Interviewer: The target is a DUF523 domain-containing protein, or possibly one domain of it: MNILVSACLLGLNCRYSGDGKYIKELEELKGKVHLIPVCPEQLGGLPTPRNPVELKLGKAFDKEGRDCTEQFCKGAEEVCKLAEYFECTAAILKANSPSCGYGQIYDGSFQGKLIQGNGMTAEILAKRGVKIFSEKNLEELKVCIDEES

The starting design is a helical minibinder: QKRSLSEERRERLFEIAALMAQQFQNLLRQFEPLLDGEELEEVMRYAYNAFYRAFYRALRGDLSDRRAYYYAMAAYFRLNRLAYELRERRKQ

Predicted starting complex, target first:
């Protein structure tokens, strides 16, 4: 079973700030599933580090007002190609991210305000039937893995 | 119309290799304003060797497609961090 993972959750330094966020609980999965690391924003051509980005009305803008929508769309497309190639049925995506957030994202004001919505990559993956999890609900993923084994 | 498993695997490997080659090319352009010609050639050699080692060994059957992708992505992220460090150095 192959599962997409936001690369920063594996400790790779690809977040907008230039760091990673290692999630120890992911080590428990390595013997059960294969993790496929992705960073949609890097795959879309954005540098690391970069200004933070938030979504508003289907567009991605950084805090200086630069339009990153094209890069976000490209990154989502590249991730979907990888998901298809490796036949990924699930993804562990970084919560609240403008690319990877599922169910909650920031509202585009850069004021820390969360709203209902999906990141651009998470939205497309979900529409293609990929089950989306985050670092915040790995227990649900463990149940899903056990049911498929 | 049916292809052998070896032919199908080679075509799938070529598709992922083409994707990664494009990603490395895009990343290497970020180094052009940061490095002189000799330094840039060294970074390009590192990127080529990382890409070559991963996918050539996968083509030979010494690595799975998944492992080849993982190793190439690790090198990509390491280079991306290097580009960041070089930009920060120039600000000082």
């Amino acid at each position: 079973m192959n599962i997409l993972v936001s690369a920063c959750l594996l400790g790779l330094n690809c977040r907008y700030s230039g760091d990673g966020k290692y999630i120890k609980e992911l080590e428990e999965l390595k013997g059960k599933v294969h993790l496929i690391p992705v960073c949609p924003e890097q795959l879309g051509g954005l540098p690391t580090p970069r200004n933070p980005v938030e979504l508003k009305l289907g567009k991605a803008f950084d805090k200086e007002g630069r339009d990153c929508t094209e890069q976000f769309c490209k990154g989502a497309e590249e991730v979907c190609k990888l998901a298809e190639y490796f036949e990924c049925t699930a993804a562990i995506l970084k919560a609240n991210s403008p690319s990877c957030g599922y169910g909650q994202i920031y509202d585009g004001s850069f004021q820390g305000k969360l709203i209902q919505g999906n990141g651009m990559t998470a939205e497309i993956l979900a529409k293609r039937g990929v089950k989306i999890f985050s670092e915040k609900n790995l227990e649900e993923l463990k149940v899903c893995i056990d049911e498929e084994s | 119309q049916k292809r052998s498993l070896s032919e199908e695997r080679r075509e799938r490997l070529f598709e992922i290799a083409a994707l990664m080659a494009q990603q490395f090319q895009n990343l290497l352009r970020q180094f052009e304003p940061l490095l002189d010609g000799e330094e840039l050639e060294e970074v390009m050699r590192y990127a080529y060797n990382a890409f070559y080692r991963a996918f050539y060994r996968a083509l030979r059957g010494d690595l799975s497609d998944r492992r080849a992708y993982y190793y190439a992505m690790a090198a990509y992220f390491r280079l991306n961090r290097l580009a960041y460090e070089l930009r920060e150095r120039r600000k000082q």

Where do they meet?

Designer: The binder's first helix lies against target Leu43, Glu78, Leu82 and Tyr85. Its third helix runs from Tyr85 and Phe86, across a strand bearing His34, Ile36 and Pro37, to Ala7 and Leu12. All the structures and outcomes here come from computation, with no experiment to check them.

Interviewer: What does R81N do in the starting design?

Designer: It is predicted to be strongly advantageous. Binder Arg81 only grazes target Asn13, whereas Asn81 hydrogen-bonds to that residue and to the backbone of both Gly11 and Asn13. A short amide seems well matched to this loop's polar groups. Binder Phe77 also gains contact with target Leu10 and Gly11, and binder Asn80 bonds to target Gln42. This candidate becomes the current lead.

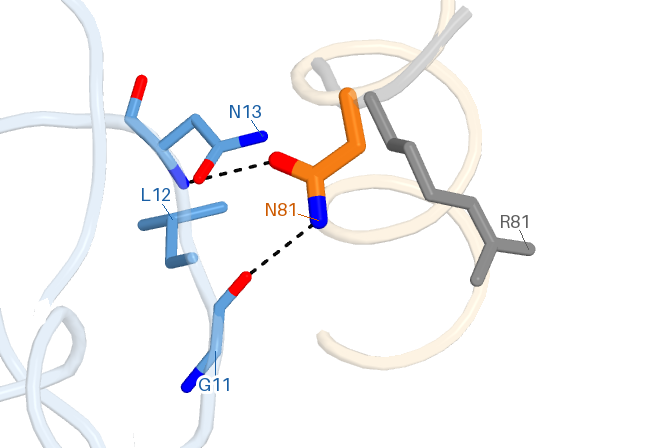
R81N beside target Gly11, Leu12 and Asn13, with the old side chain gray, the new one orange and target residues blue. Only one of the repeated predictions is pictured each time, with dashes for its possible hydrogen bonds; the text follows the consensus of the predictions, so the two can differ.

Interviewer: And F77M + R87E?

Designer: That scores far below the current lead. Binder Phe77 spans target Ala7, Leu10, Gly11, Leu12 and Pro37, while methionine reaches only Leu12. Binder Glu87 also gives up the arginine's contact with target Pro49. Losing the broad ring is a plausible cause, but either substitution could contribute.

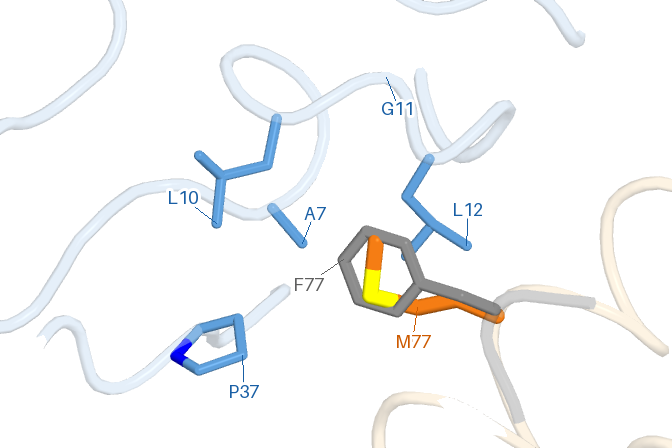
F77M with target Ala7, Leu10, Gly11, Leu12 and Pro37.

Interviewer: How does R66K + Y76S fare?

Designer: The predicted effect is strongly negative. Binder Lys66 still lies against target His34, Ile36 and Phe86, but its hydrogen bond moves from His34 to Asn2. Binder Ser76 loses the tyrosine's bond to target Gln42 and most of its contact with Leu12. Binder Asn80 and Asn81 also lose their bonds to the target backbone, so the disturbance extends beyond the substituted pair.

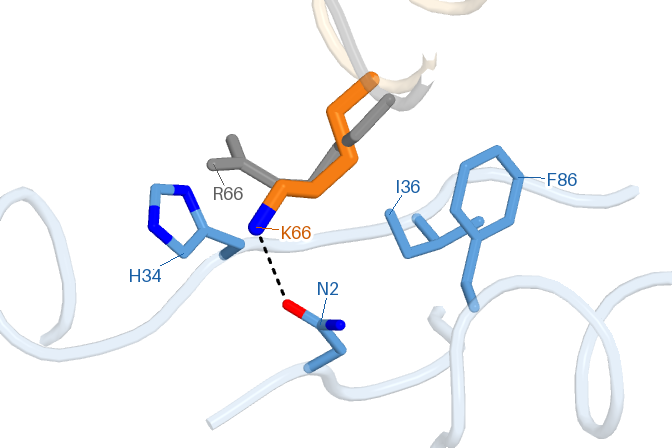
R66K with target Asn2, His34, Ile36 and Phe86.

Interviewer: What about R9I + F77W?

Designer: It ranks much lower. Binder Arg9 only brushes target Tyr85, and isoleucine finds no lasting partner. Binder Trp77 keeps target Ala7 and Leu12 but loses Leu10, Gly11 and Pro37. Binder Gln23 gains a bond to the target's Leu43 backbone, but binder Leu19, Met73 and Tyr76 all shed contacts. The larger ring may fit poorly, though it is not tried alone.

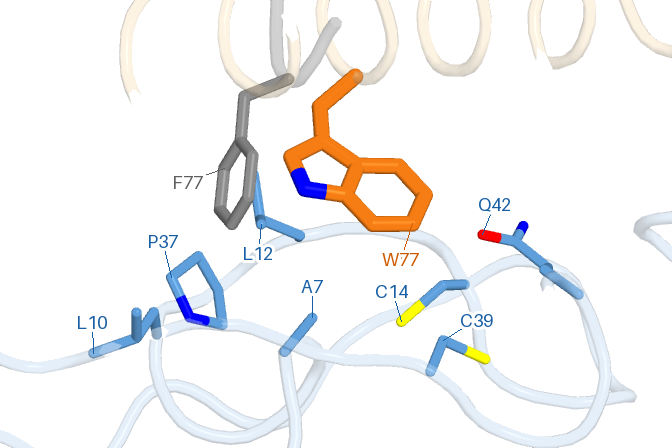
F77W amid target Ala7, Leu10, Leu12, Cys14, Pro37, Cys39 and Gln42.

Interviewer: What happens with Q23M?

Designer: The prediction is that it is highly damaging. Glutamine and methionine at binder position 23 both rest against target Leu43, and elsewhere binder Phe77 loses touch with target Gly11. So small a change in contacts does not explain so large a drop.

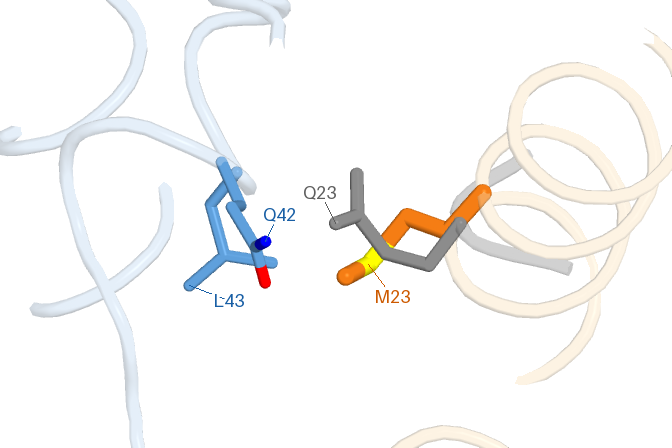
Q23M near target Gln42 and Leu43.

Interviewer: And I16V?

Designer: It is predicted to be tolerated, ranking about level with the current lead, which stays. Binder Ile16 touches target Leu82 and Tyr85, while valine, a carbon shorter, keeps only Tyr85. The extra reach to Leu82 appears dispensable here.

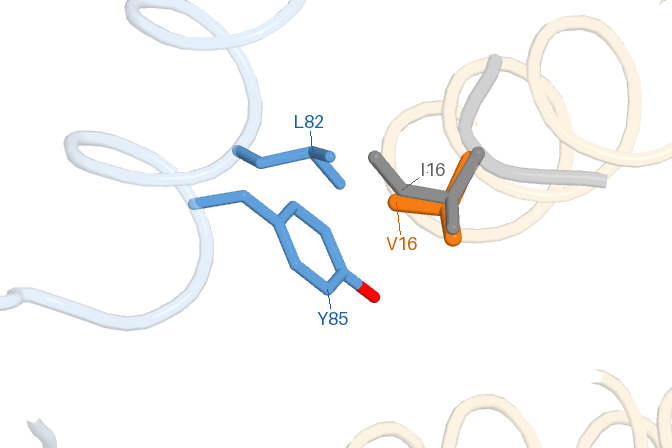
I16V beside target Leu82 and Tyr85.

Interviewer: Where does R12W + R66S land?

Designer: Far below the current lead. Binder Trp12 keeps the contact with target Tyr85 and adds Glu84. Binder Ser66 retains target Phe86 but loses Ile36 and His34, hydrogen bond included, and binder Tyr76 and Phe77 lose contacts with the target's Leu10 to Leu12 stretch. Serine is probably too short to cover the strand, although the tryptophan may share the blame.

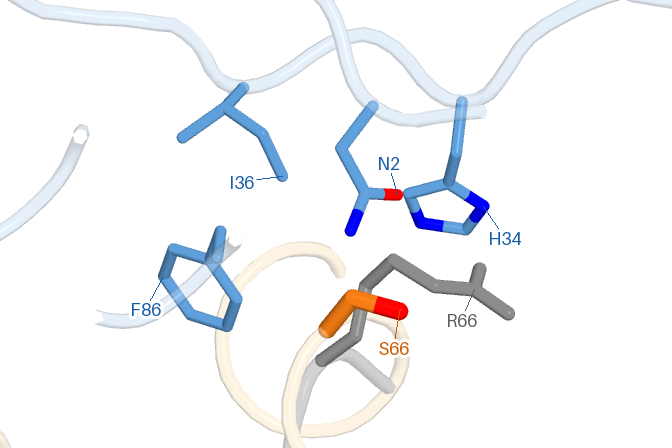
R66S with target Asn2, His34, Ile36 and Phe86.

Interviewer: What is the prediction for R12K + L19I?

Designer: The effect is positive, and this becomes the current lead, with Asn81 retained. Binder Lys12 lies against target Tyr85 as arginine does. At binder position 19, isoleucine keeps target Glu78 and Leu82 and exchanges Leu43 for Lys81. Its branching may fit better along that helix, where even charged residues offer nonpolar stems, but the gain belongs to the pair.

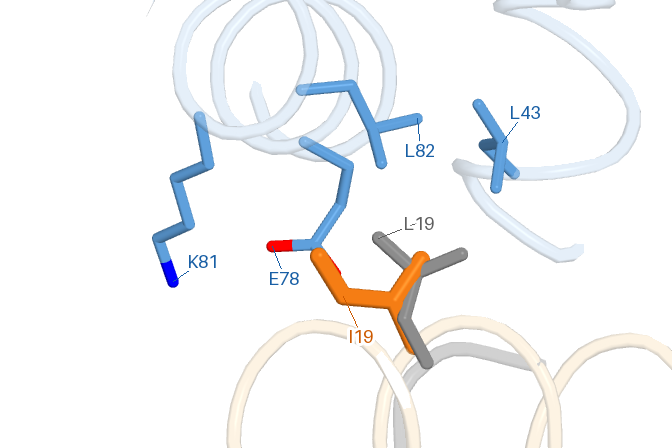
L19I with target Leu43, Glu78, Lys81 and Leu82.

Interviewer: How about I16V + F77I?

Designer: This candidate ranks far lower. Binder Val16 again lets go of target Leu82, and Ile77 keeps only target Leu12 from the phenylalanine's patch. Binder Ile19 loses target Glu78 and Lys81, and binder Asn80 its bond to Gln42. Since I16V alone is tolerated in the previous lead, F77I is the likelier cause.

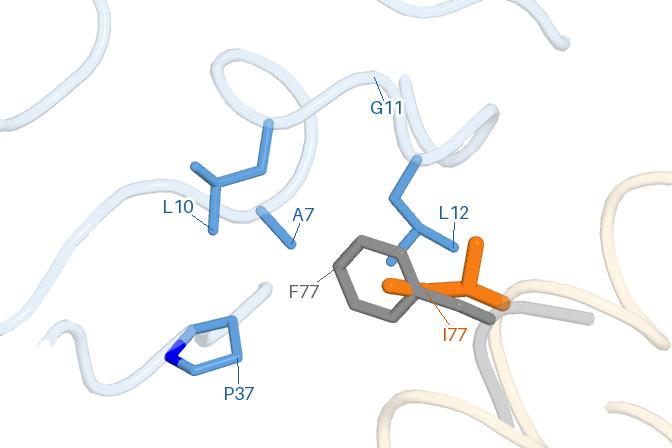
F77I with target Ala7, Leu10, Gly11, Leu12 and Pro37.

Interviewer: What does Q22R do?

Designer: It scores about the same, so it is not carried forward. Binder Gln22 has no regular partner on the target. Arginine forms a salt bridge with target Glu78 but also approaches the positive Lys74, and the attraction and repulsion may cancel.

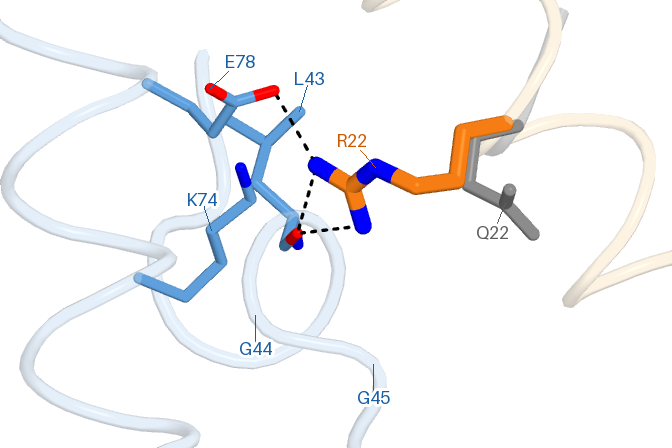
Q22R near target Leu43, Gly44, Gly45, Lys74 and Glu78.

Interviewer: And M73I?

Designer: Its predicted effect is negative. Either residue at binder position 73 touches target Pro37, but with isoleucine, binder Tyr69 no longer nestles against that proline. A side chain branching close to the helix may leave its neighbour less room than flexible methionine does.

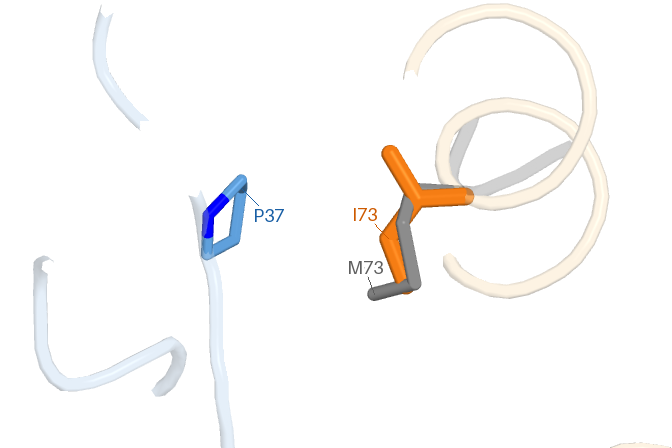
M73I beside target Pro37.

Interviewer: What comes of N80F?

Designer: It scores far below the current lead. Binder Asn80 touches target Leu12 and hydrogen-bonds to Gln42 and the Asn13 backbone. Phenylalanine touches those residues plus Cys14 and Thr48, but its ring cannot replace the bonds. Binder Tyr84 gains a bond to the target's Gly18 backbone, while binder Asn81 loses packing with Asn13. Polar pairing seems to matter more here than coverage.

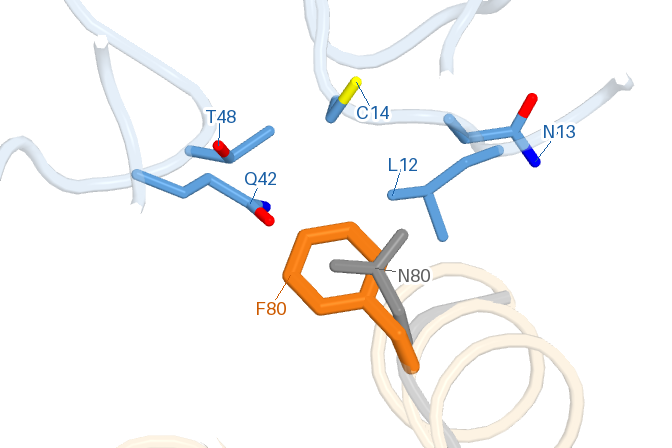
N80F among target Leu12, Asn13, Cys14, Gln42 and Thr48.

Interviewer: How does D65H compare?

Designer: It is predicted to be tolerated, with no real gain, so the current lead stands. At binder position 65, histidine both touches and hydrogen-bonds to target Tyr85, just as aspartate does. That suggests the negative charge is not essential.

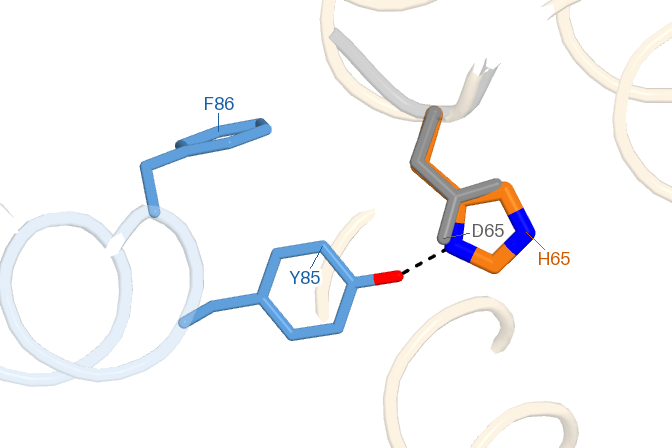
D65H beside target Tyr85 and Phe86.

Interviewer: And E15Y + D65V?

Designer: That ranks lower. Binder Tyr15 replaces the glutamate's salt bridge to target Lys81 with a hydrogen bond, and leans on Lys81 and Tyr85. Binder Val65 cannot bond to Tyr85 and touches target Phe86 instead. Binder Ile16 also shifts from Leu82 to Phe86, and binder Ile19 loses Glu78. Either lost polar interaction could account for the decline.

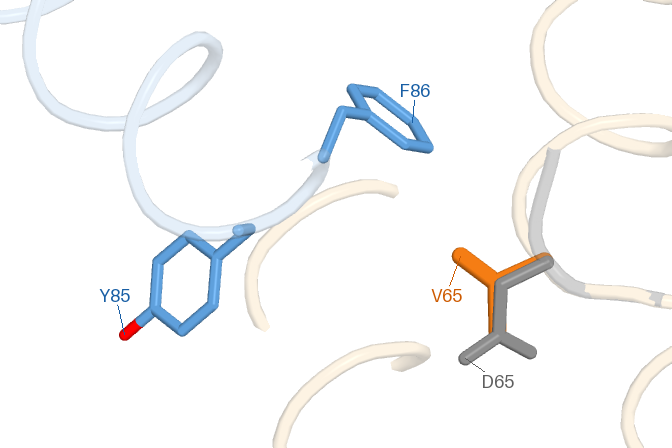
D65V beside target Tyr85 and Phe86.

Interviewer: What is the outcome for Y76L?

Designer: It is predicted to be very damaging. Binder Tyr76 lies against target Leu12 and Gln42 and hydrogen-bonds to the latter, whereas leucine merely skims Leu12. Binder Asn80 loses its bond to Gln42, Asn81 its bond to the Gly11 backbone, and Ile19 its contact with Glu78. Like serine earlier, leucine lacks the reach of a ring tipped with a hydroxyl, which may steady the surrounding bonds.

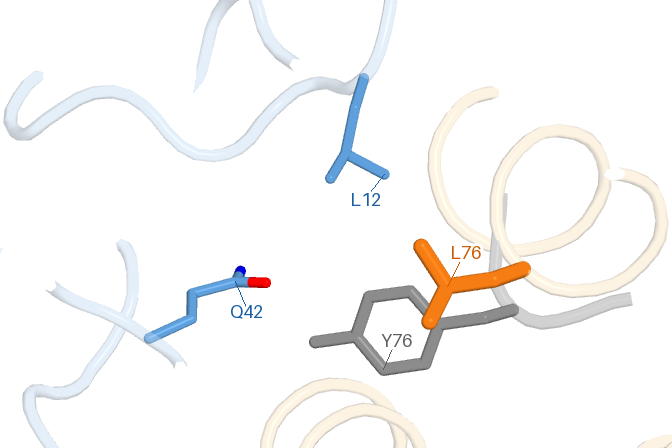
Y76L beside target Leu12 and Gln42.

Interviewer: What about F77I + N80F?

Designer: The combination scores far below the current lead. Binder Ile77 again holds only target Leu12, and Phe80 meets target Leu12, Gln42 and Thr48 without the asparagine's hydrogen bonds. Binder Tyr76 loses Leu12, and binder Tyr84 loses Asp19. N80F is damaging by itself, so this says little about the isoleucine's share.

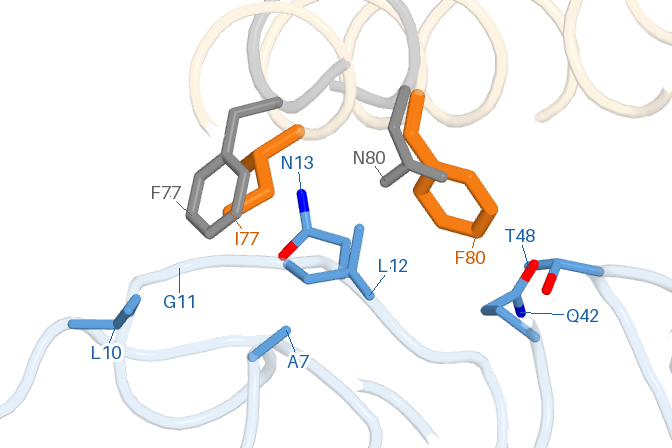
F77I + N80F with target Ala7, Leu10, Gly11, Leu12, Asn13, Gln42 and Thr48.

Interviewer: And Y69W + N81Q?

Designer: The predicted effect is negative. Binder Trp69 keeps the tyrosine's bond to the target's Pro37 backbone and its contacts with Pro37, Leu82 and Phe86, but loses Ile36. Binder Gln81 still bonds to target Asn13 but not to the loop backbone, perhaps because it is too long. Binder Phe77 also slides from target Leu10 and Pro37 toward Cys14 and Gln42. The substitutions' effects cannot be separated.

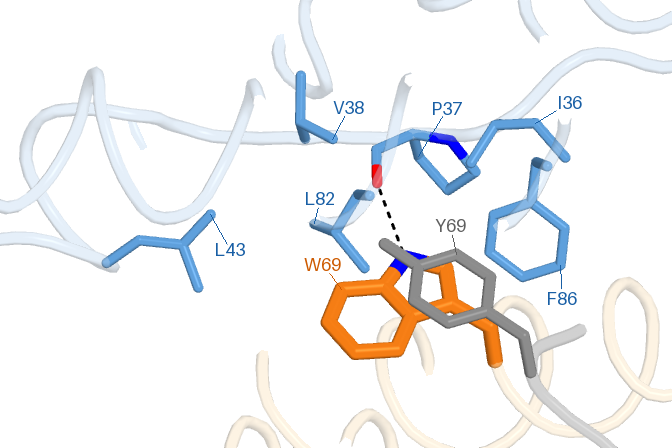
Y69W with target Ile36, Pro37, Val38, Leu43, Leu82 and Phe86.

Interviewer: Which design comes out best overall?

Designer: The one carrying R12K + L19I + R81N, which ranks far above the start and has a confidently predicted interface. Its sequence is: QKRSLSEERREKLFEIAAIMAQQFQNLLRQFEPLLDGEELEEVMRYAYNAFYRAFYRALRGDLSDRRAYYYAMAAYFRLNNLAYELRERRKQ

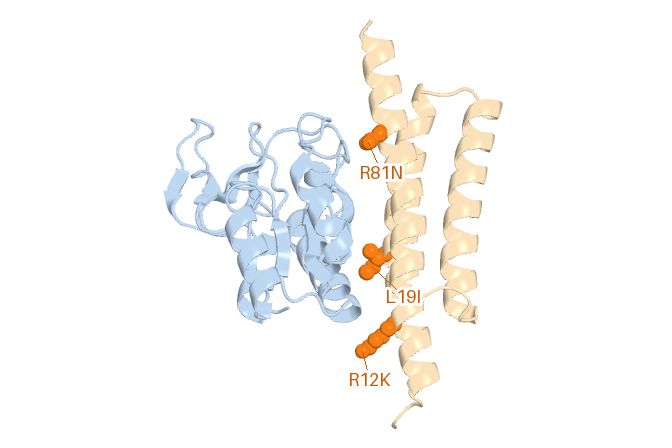
The final complex, with the target pale blue, the binder pale orange and side chains that differ from the start as orange spheres.

Interviewer: So what does this target want from a binder?

Designer: The predictions favor a third helix that combines aromatic packing with short polar side chains. Binder Asn81 and Asn80 hydrogen-bond to the target's Gly11 to Asn13 loop, and Asn80 and Tyr76 bond to target Gln42. Binder Phe77 covers the nonpolar patch formed by Ala7, Leu10, Gly11, Leu12 and Pro37. Every candidate replacing it ranks far lower, though each includes another substitution. Along the target's strand, the favored binder residues are a long Arg66, an aromatic Tyr69 and an unbranched Met73.

On the first helix, the predictions favor Lys12 together with Ile19, glutamine at 23, and isoleucine or valine at 16, with Glu15 kept opposite target Lys81. Binder position 65 accepts aspartate or histidine, both of which bond to target Tyr85.

They argue against trading hydrogen bonds for hydrophobic side chains at binder positions 76 and 80, and against reading extra contacts as progress. Even a new salt bridge, from position 22, brings no predicted benefit with a like charge close by.